# Substitutions in a minibinder against a GntR-family repressor

The target was the acetoin transport repressor, a GntR-family protein from Lactiplantibacillus plantarum.

Target sequence: MQIDHGSRQPYYAQIVTGIEQDIAHGVLQSGEQLPSVREMARQHLLNPNTVSKAYKRLETQQIIETVPGKGTYVKVVDSTLFRQELREQFTQIVRLAGQRGVSIAELHGWLDQMGEK

Starting binder sequence: SSLSSAELEELAAILRRGDPDADARLRELLEEAAGEVVEVPAPPVNDDDEDYPEDVNANGYRRVSLRDLILGFRYQMRRGNPAPVQALLALQ

In silico complex, binder last:
Amino acid sequence: MQIDHGSRQPYYAQIVTGIEQDIAHGVLQSGEQLPSVREMARQHLLNPNTVSKAYKRLETQQIIETVPGKGTYVKVVDSTLFRQELREQFTQIVRLAGQRGVSIAELHGWLDQMGEK
Amino acid sequence: SSLSSAELEELAAILRRGDPDADARLRELLEEAAGEVVEVPAPPVNDDDEDYPEDVNANGYRRVSLRDLILGFRYQMRRGNPAPVQALLALQ
């Protein structure tokens, strides 16, 4: 189950993050249909309104798309272009950190801490 | 109506495989499932903050879109959670 009832994070935010991770790990593939709001809520024992809020947020972020009369789908994106854009943003953060005296070694430490359970 | 034992076993086998041939068969099943409704045991309603009636019959079953059920099963199986599929198979 991707929902942590003991977390301080709101349920709808956990759904958004969980779906983003499911897409990144290939659980949900580009162009594939997601379960409906009702079915997703049923399987996670969640209020449909909470799932609906999460789906609407993912739609606003252009991660998923609802096609009237057909359902909700993972948007088809060029993952190469997305990765390149993300890498460029990361490079800018590293440059800014270097200007303030943060070493590459320290940045490695930050990333290691983010990768912890 | 409900899924036959043979249909459910085929679905479970396809979902467990996950290879390109299984994925192609699954897409075919999803197309065949369009517009079909089946009955499944209704889960407890734990998160309903409003009075949203479930379409649950006198035996504790609810009517669901077959396509939507298969999509939910695919999602859970890909997350490594076979329990929803196994529970439905156990009701055969």

All structures and effects on binding were computed by a structure prediction model, so they are presumably fair estimates but not measurements.

## The binder's third helix and neighbouring segments

The first variant, Pro43→Val/Leu71→Arg/Met77→His, was inferior by the score to the starting design, which remained the reference, the best design so far. Binder position 43 lay in a loop, and positions 71 and 77 in the third helix, where two hydrophobic side chains became polar. Neither design could be placed reliably on the target, so contacts could not explain the difference.

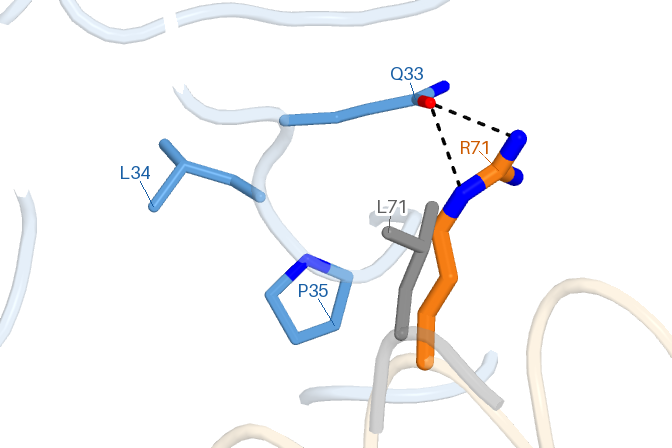
The binder's Leu71→Arg substitution is shown with target Gln33, Leu34 and Pro35, with the old side chain gray, the new one orange and target residues blue, as in all close-ups. The close-ups each come from a single predicted structure, whose polar contacts are dashed; the text follows the consensus of the predictions, so the two can differ.

Arg67→Asn/Gly72→Asn/Arg78→Met was also inferior to the starting design. It removed two positive charges from the third helix and put an amide in place of a glycine. The binding mode was still uncertain, and the substitutions were discarded.

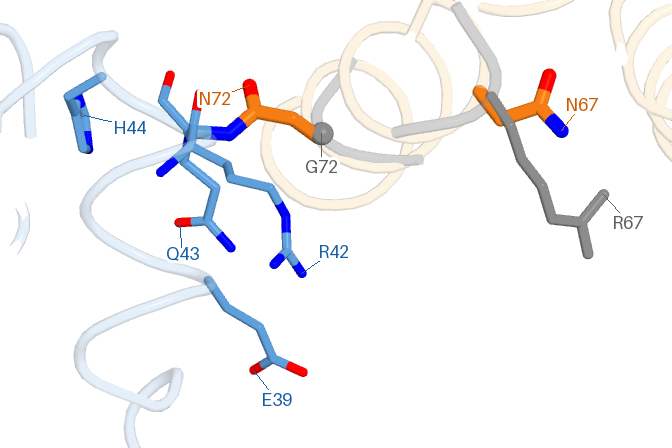
Gly72→Asn and Arg67→Asn are shown with target Glu39, Arg42, Gln43 and His44, with the old binder laid onto the new pose.

Arg78→His, made alone, likewise proved inferior by the score. A long, cationic side chain in the third helix gave way to a shorter, mostly neutral ring, but without a dependable complex the cost could not be traced to any contact.

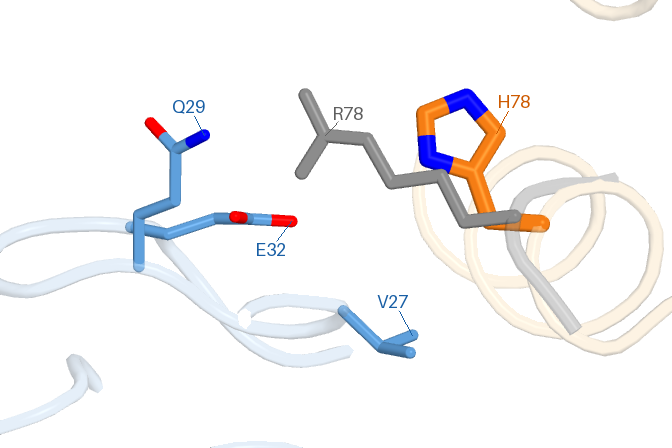
Arg78→His is shown with target Val27, Gln29 and Glu32.

Pro44→Thr/Arg62→Glu was far superior by the score and became the reference. The binder now had a well-defined predicted position. Its Glu62, in the second strand, formed a salt bridge with target Arg38 and rested against target Arg42, whereas Thr44 in the loop only grazed target Leu45. The original arginine would presumably have been repelled by these two target arginines, which made charge reversal a plausible explanation. Removing the proline may also have freed the loop backbone, however, and the two effects were not separated.

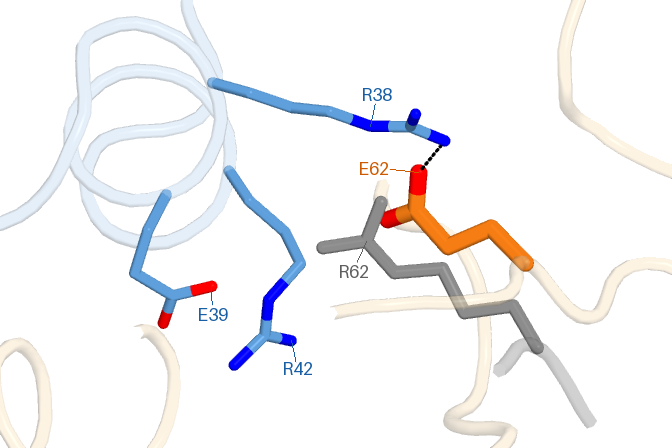
Arg62→Glu is shown with target Arg38, Glu39 and Arg42.

On this new background, Leu71→Arg was inferior to the reference. The leucine had lain against target Gln33 and Pro35. The arginine kept these contacts, reached target Leu34 and hydrogen-bonded to Gln33, while the binder's loop gained contacts with target His5 and Leu45. Yet binder Arg67 and Arg74 lost their own hydrogen bonds to Gln33, and binder Tyr75 lost its bond to the backbone of target Met1. The longer, charged side chain appeared to engage the target at its neighbours' expense.

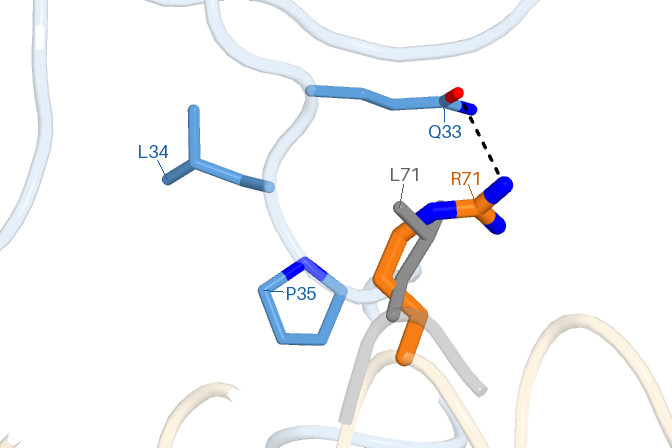
Leu71→Arg is drawn with target Gln33, Leu34 and Pro35.

Asp51→Ser/Asp68→Trp/Arg74→Lys was far inferior, and no reliable complex was predicted. In the reference, binder Asp68 had hydrogen-bonded to both the side chain and the backbone of target Ser36. Binder Arg74 had paired with target Glu32 and bonded to the backbone of Gln33, and the backbone of binder Asp51 had bonded to target Asn47. A bulky indole cannot accept hydrogen bonds as a carboxylate does, so Trp68 was a likely cause, although the other substitutions could have contributed.

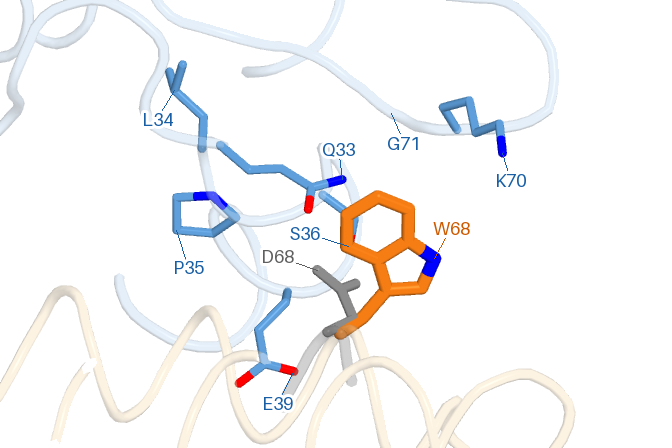
Asp68→Trp is shown with target Gln33, Leu34, Pro35, Ser36, Glu39, Lys70 and Gly71.

## The binder's loop near target Leu45

By the score, Asn46→Gln/Leu71→Arg was inferior to the reference. In the binder's loop, Asn46 had formed only a main-chain hydrogen bond with target Leu45. Glutamine, one methylene longer, preserved it, added packing against target His5 and Leu45, and hydrogen-bonded to His5. Despite these and other new contacts, binder Arg67 and Arg74 again lost their bonds to target Gln33. The repetition suggested that Arg71 was the liability and left the value of Gln46 open.

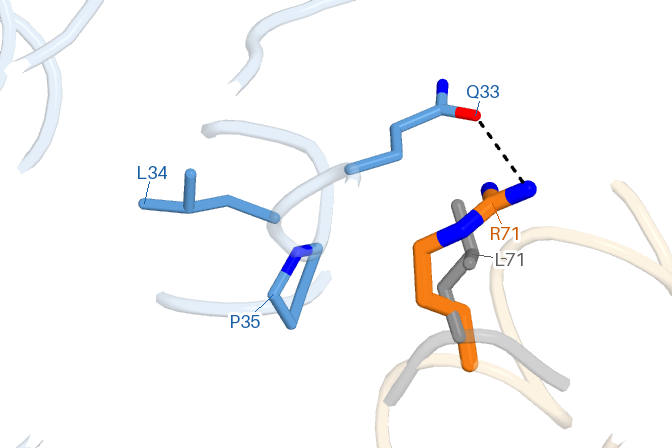
The Leu71→Arg substitution of this variant is shown with target Gln33, Leu34 and Pro35.

Asn46→Ser was roughly equivalent to the reference and was not retained. Serine kept the main-chain bond and added another hydrogen bond to the backbone of target Leu45. Elsewhere, binder Arg79 gained a salt bridge with target Asp22, while binder Pro43 lost contact with Leu45 and binder Tyr75 lost its bond to target Met1. These gains and losses may have cancelled.

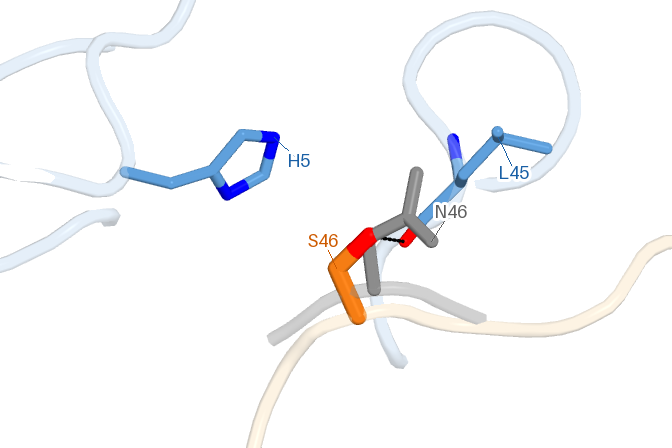
Asn46→Ser is shown with target His5 and Leu45.

Asn46→Gln/Asp51→Trp/Arg79→Ala was superior by the score, and all three substitutions were carried forward. Gln46 again engaged target His5 and Leu45. Trp51 exchanged a backbone hydrogen bond for packing against target Asn47 and Pro48, a role suited to its broad ring. In the third helix, Ala79 merely brushed target Met1 and Val27, where the arginine had packed against both and bonded to the Met1 backbone. Meanwhile, binder Tyr75 traded its hydrogen bond to Met1 for packing, and binder Phe73 settled against target Gln43. Added packing may have outweighed the lost polar contacts, but no single substitution could be credited.

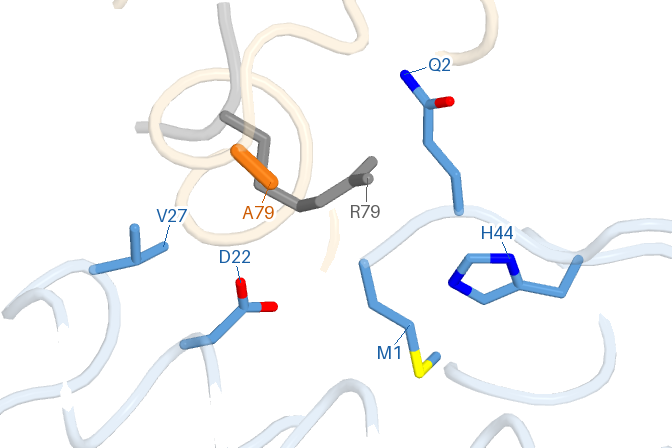
Arg79→Ala is shown with target Met1, Gln2, Asp22, Val27 and His44.

## The target surface from Glu32 to Leu45

Asp68→Lys/Gln76→Met/Arg78→Ser was far inferior to the updated reference and left the binder's placement uncertain. All three original helix residues had made polar contacts: Asp68 with target Ser36, Gln76 with target His44, and Arg78 with target Glu32 and the backbone of Val27. Because Asp68 sat near the like charge of target Glu39, a lysine might have seemed complementary. Lysine cannot accept the serine's hydrogen bonds, however, and any electrostatic relief apparently failed to offset the combined losses.

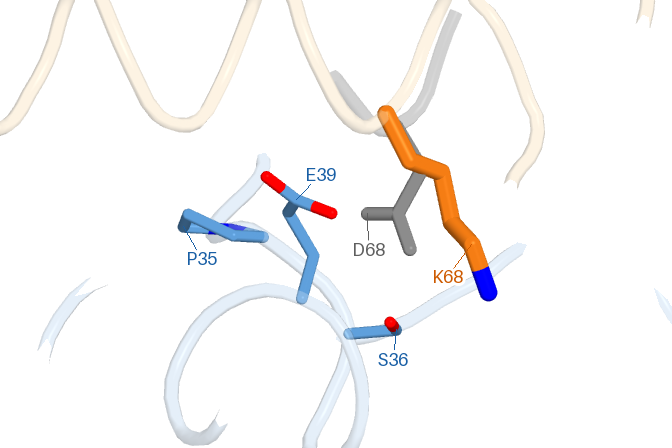
Asp68→Lys is shown with target Pro35, Ser36 and Glu39, with the variant laid onto the earlier design's pose.

With Asp55→Pro/Leu69→Met the score was essentially unchanged, and the reference stood. Proline removed a salt bridge between the binder's loop and target Arg38. In the helix, Leu69 had made only glancing contacts, whereas Met69 lay against target Glu39 and bonded through its backbone to target Gln43. Either the changes offset each other or neither mattered much.

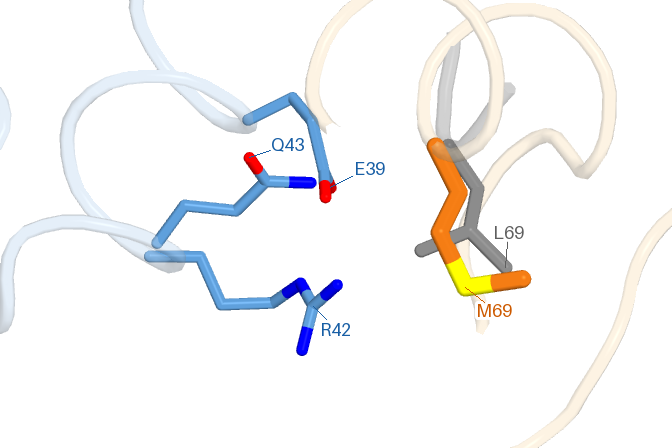
Leu69→Met is shown with target Glu39, Arg42 and Gln43.

Gln46→Leu/Arg63→Tyr/Arg74→Leu proved far inferior by the score, with no trustworthy arrangement of the two chains. Leucine side chains could reproduce neither the hydrogen bond from binder Gln46 to target His5 nor that from binder Arg74 to the backbone of target Gln33. Arg63, in the binder's second strand, had bonded to target Arg38 through its main chain, which tyrosine could in principle also do. The leucines were therefore the likelier causes, though neither was tested alone.

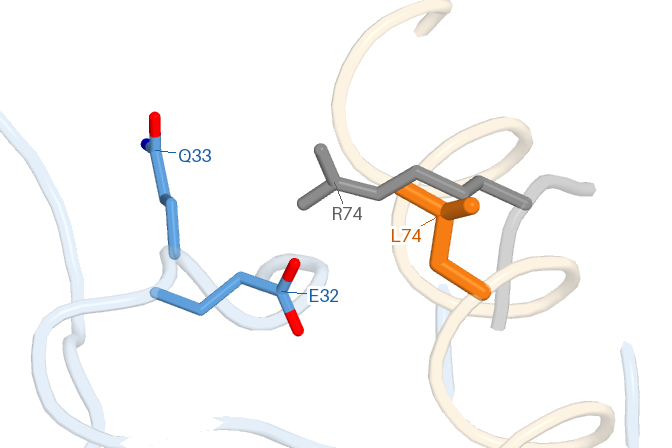
Arg74→Leu is shown with target Glu32 and Gln33, with the variant superimposed on the earlier design's pose.

Pro43→Val was superior by the score and was adopted into the reference. The proline had touched only target Arg42, whereas valine lay against both Arg42 and Leu45. Binder Glu62 ceased packing against Arg42 but kept its salt bridge. The branched aliphatic side chain probably fitted the nonpolar surface offered by the leucine and the arginine's stem. The same substitution had been part of the inferior first variant, where its companions or the different background may have hidden its benefit.

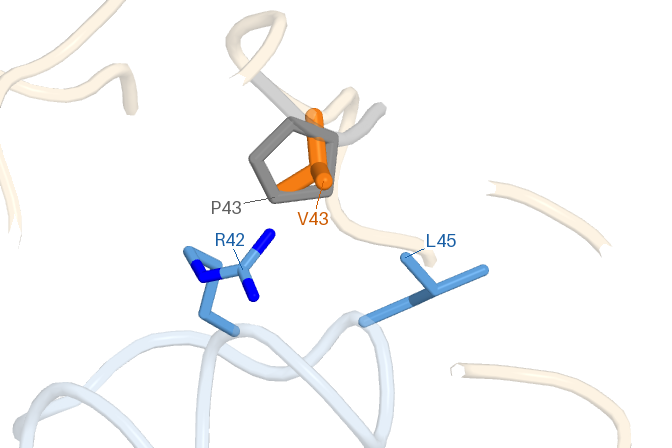
Pro43→Val is shown with target Arg42 and Leu45.

Pro20→Ala/Asp55→Glu/Leu71→Arg was inferior to this reference. Position 20, in the binder's second helix, had no consistent target contact before or after. Glu55 formed a salt bridge with target Arg38, which Asp55 no longer steadily reached. Arg71 once more bonded to target Gln33 while binder Arg67 and Arg74 lost their bonds to it, and Arg74 also lost its packing against target Glu32. This strengthened the inference that arginine at position 71 disturbed its neighbours.

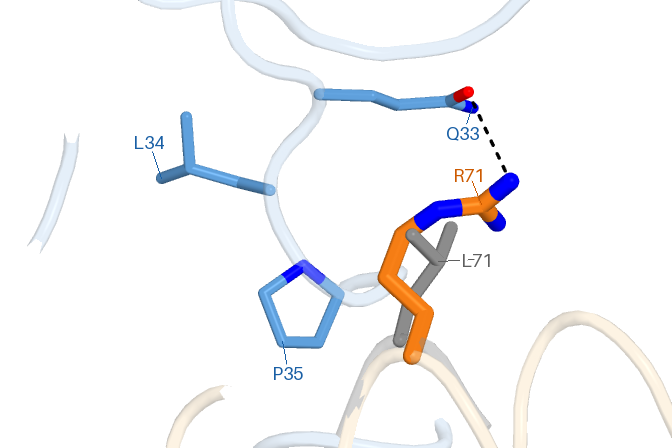
Leu71→Arg appears with target Gln33, Leu34 and Pro35.

## The contact faces of the third helix and second strand

Gln76→Leu/Arg78→Tyr was far inferior by the score, and the binder could no longer be positioned with confidence. Gln76 had both touched and hydrogen-bonded to target His44, while Arg78 had linked the backbone of target Val27 with the carboxylate of target Glu32. Leucine has no polar side-chain group and tyrosine no positive charge, so this end of the helix seemed to need polar complementarity more than hydrophobic bulk.

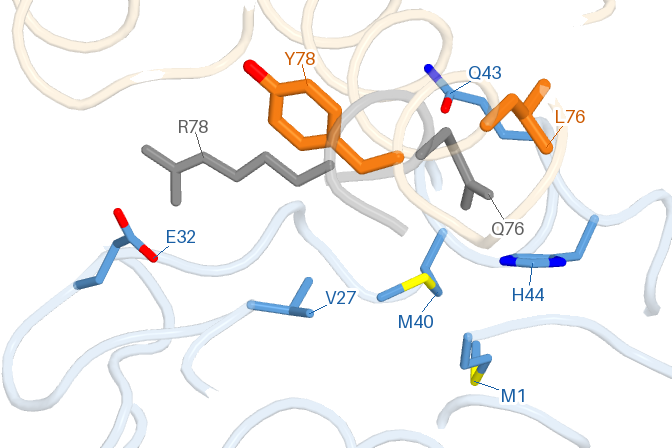
Arg78→Tyr and Gln76→Leu are shown with target Met1, Val27, Glu32, Met40, Gln43 and His44, with the variant laid onto the earlier design's pose.

Glu62→Met/Leu69→Phe/Arg74→Lys was also far inferior. Met62 and Phe69 both rested against target Arg42, but the salt bridge from position 62 to target Arg38 and the backbone bond from position 69 to target Gln43 were gone. Lys74 kept the salt bridge with target Glu32 without bonding to the Gln33 backbone, a double role better suited to arginine's guanidinium. Binder Gln46 and Asp47 also lost packing contacts. A renewed salt bridge from binder Asp55 to Arg38 evidently did not compensate for these scattered losses.

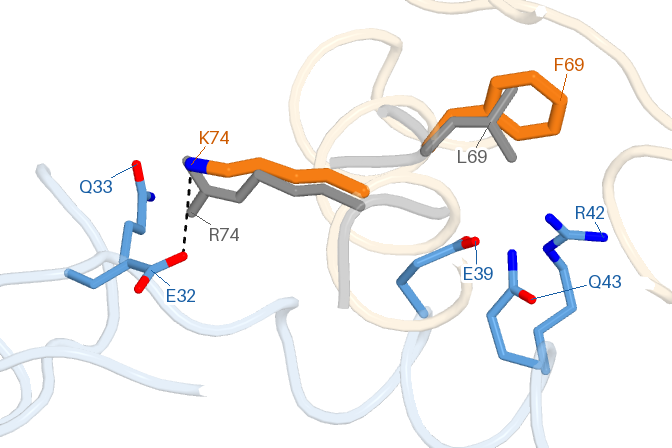
Arg74→Lys and Leu69→Phe are shown with target Glu32, Gln33, Glu39, Arg42 and Gln43.

By the score, Trp51→Asp/Arg74→Ile was far inferior, and its binding mode was unresolved. It removed the ring that had covered target Asn47 and Pro48, together with the guanidinium that had engaged target Glu32 and Gln33. Since Asp51 had been compatible with a well-defined complex in an earlier reference, the loss of Arg74 was the more probable cause.

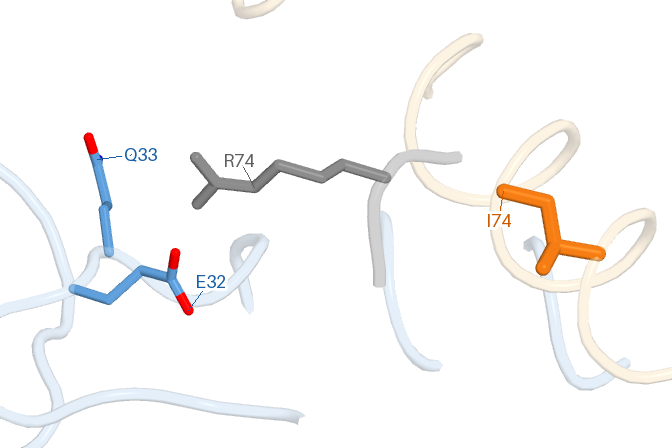
Arg74→Ile is shown with target Glu32 and Gln33, with the variant overlaid on the earlier design's pose.

The single substitution Val64→Trp was far inferior to the reference. Valine, in the second strand, had only skimmed target Arg38, Glu39 and Arg42, whereas tryptophan pressed against all three and hydrogen-bonded to Glu39. At the same time, binder Leu71 lost its packing against target Pro35, and the packing of binder Gln76 shifted from target His44 to Gln43. The local contacts did not explain so large a decline, but the bulky ring may have pushed the third helix out of its preferred position.

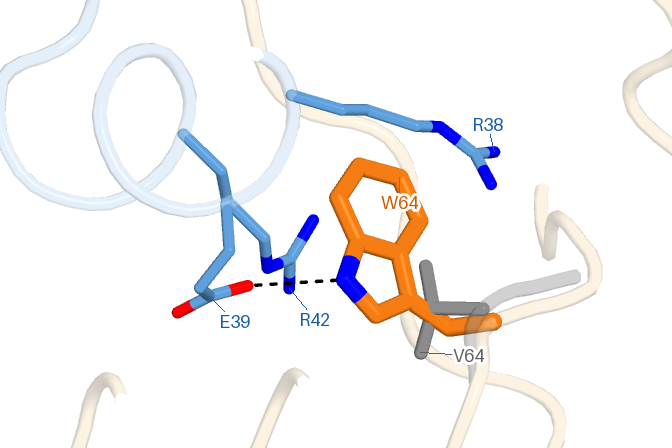
Val64→Trp is shown with target Arg38, Glu39 and Arg42.

## The interface as a whole

The best design carried Pro43→Val/Pro44→Thr/Asn46→Gln/Asp51→Trp/Arg62→Glu/Arg79→Ala. It was far superior to the starting design by the score, and its interface was predicted with confidence.

Final binder sequence: SSLSSAELEELAAILRRGDPDADARLRELLEEAAGEVVEVPAVTVQDDDEWYPEDVNANGYERVSLRDLILGFRYQMRAGNPAPVQALLALQ

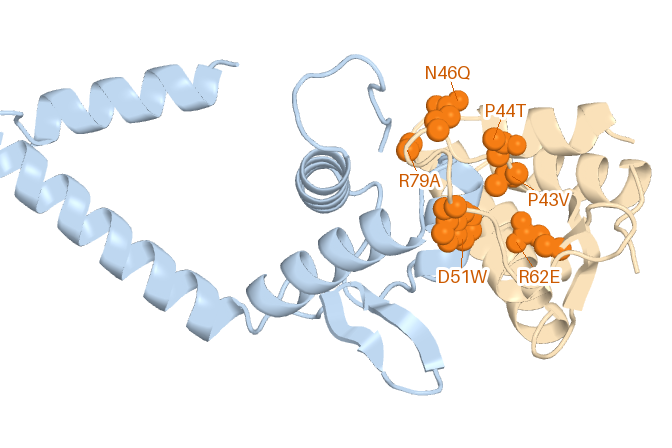
The whole final complex is shown with the target pale blue, the binder pale orange and the side chains that differ from the start as orange spheres.

In the binder's loop, the predictions favored valine at position 43, against target Arg42 and Leu45, the only benefit isolated by a single substitution. Gln46 beside target His5 and Trp51 over target Asn47 and Pro48 were favored as part of a group with Ala79, while the unchanged Val45, Asp47 and Asp48 supplied further loop contacts. In the second strand, the preference was for an acidic residue at position 62, facing target Arg38 and introduced together with Thr44, and for a compact side chain at position 64.

Along the third helix, the predictions favored keeping Asp68 for target Ser36, Leu71 for target Gln33 and Pro35, Gln76 for target His44, and Arg74 and Arg78 for target Glu32 and nearby backbone groups, although most of this evidence came from combined substitutions. Binder Tyr75 was never varied, but it lay among target Met1, Val27, Leu28 and Met40 and bonded to Asp22. The changes to avoid, for predicted binding, were arginine at position 71, tryptophan at position 64, and replacements that stripped the helix of its hydrogen bonds and salt bridges to the target.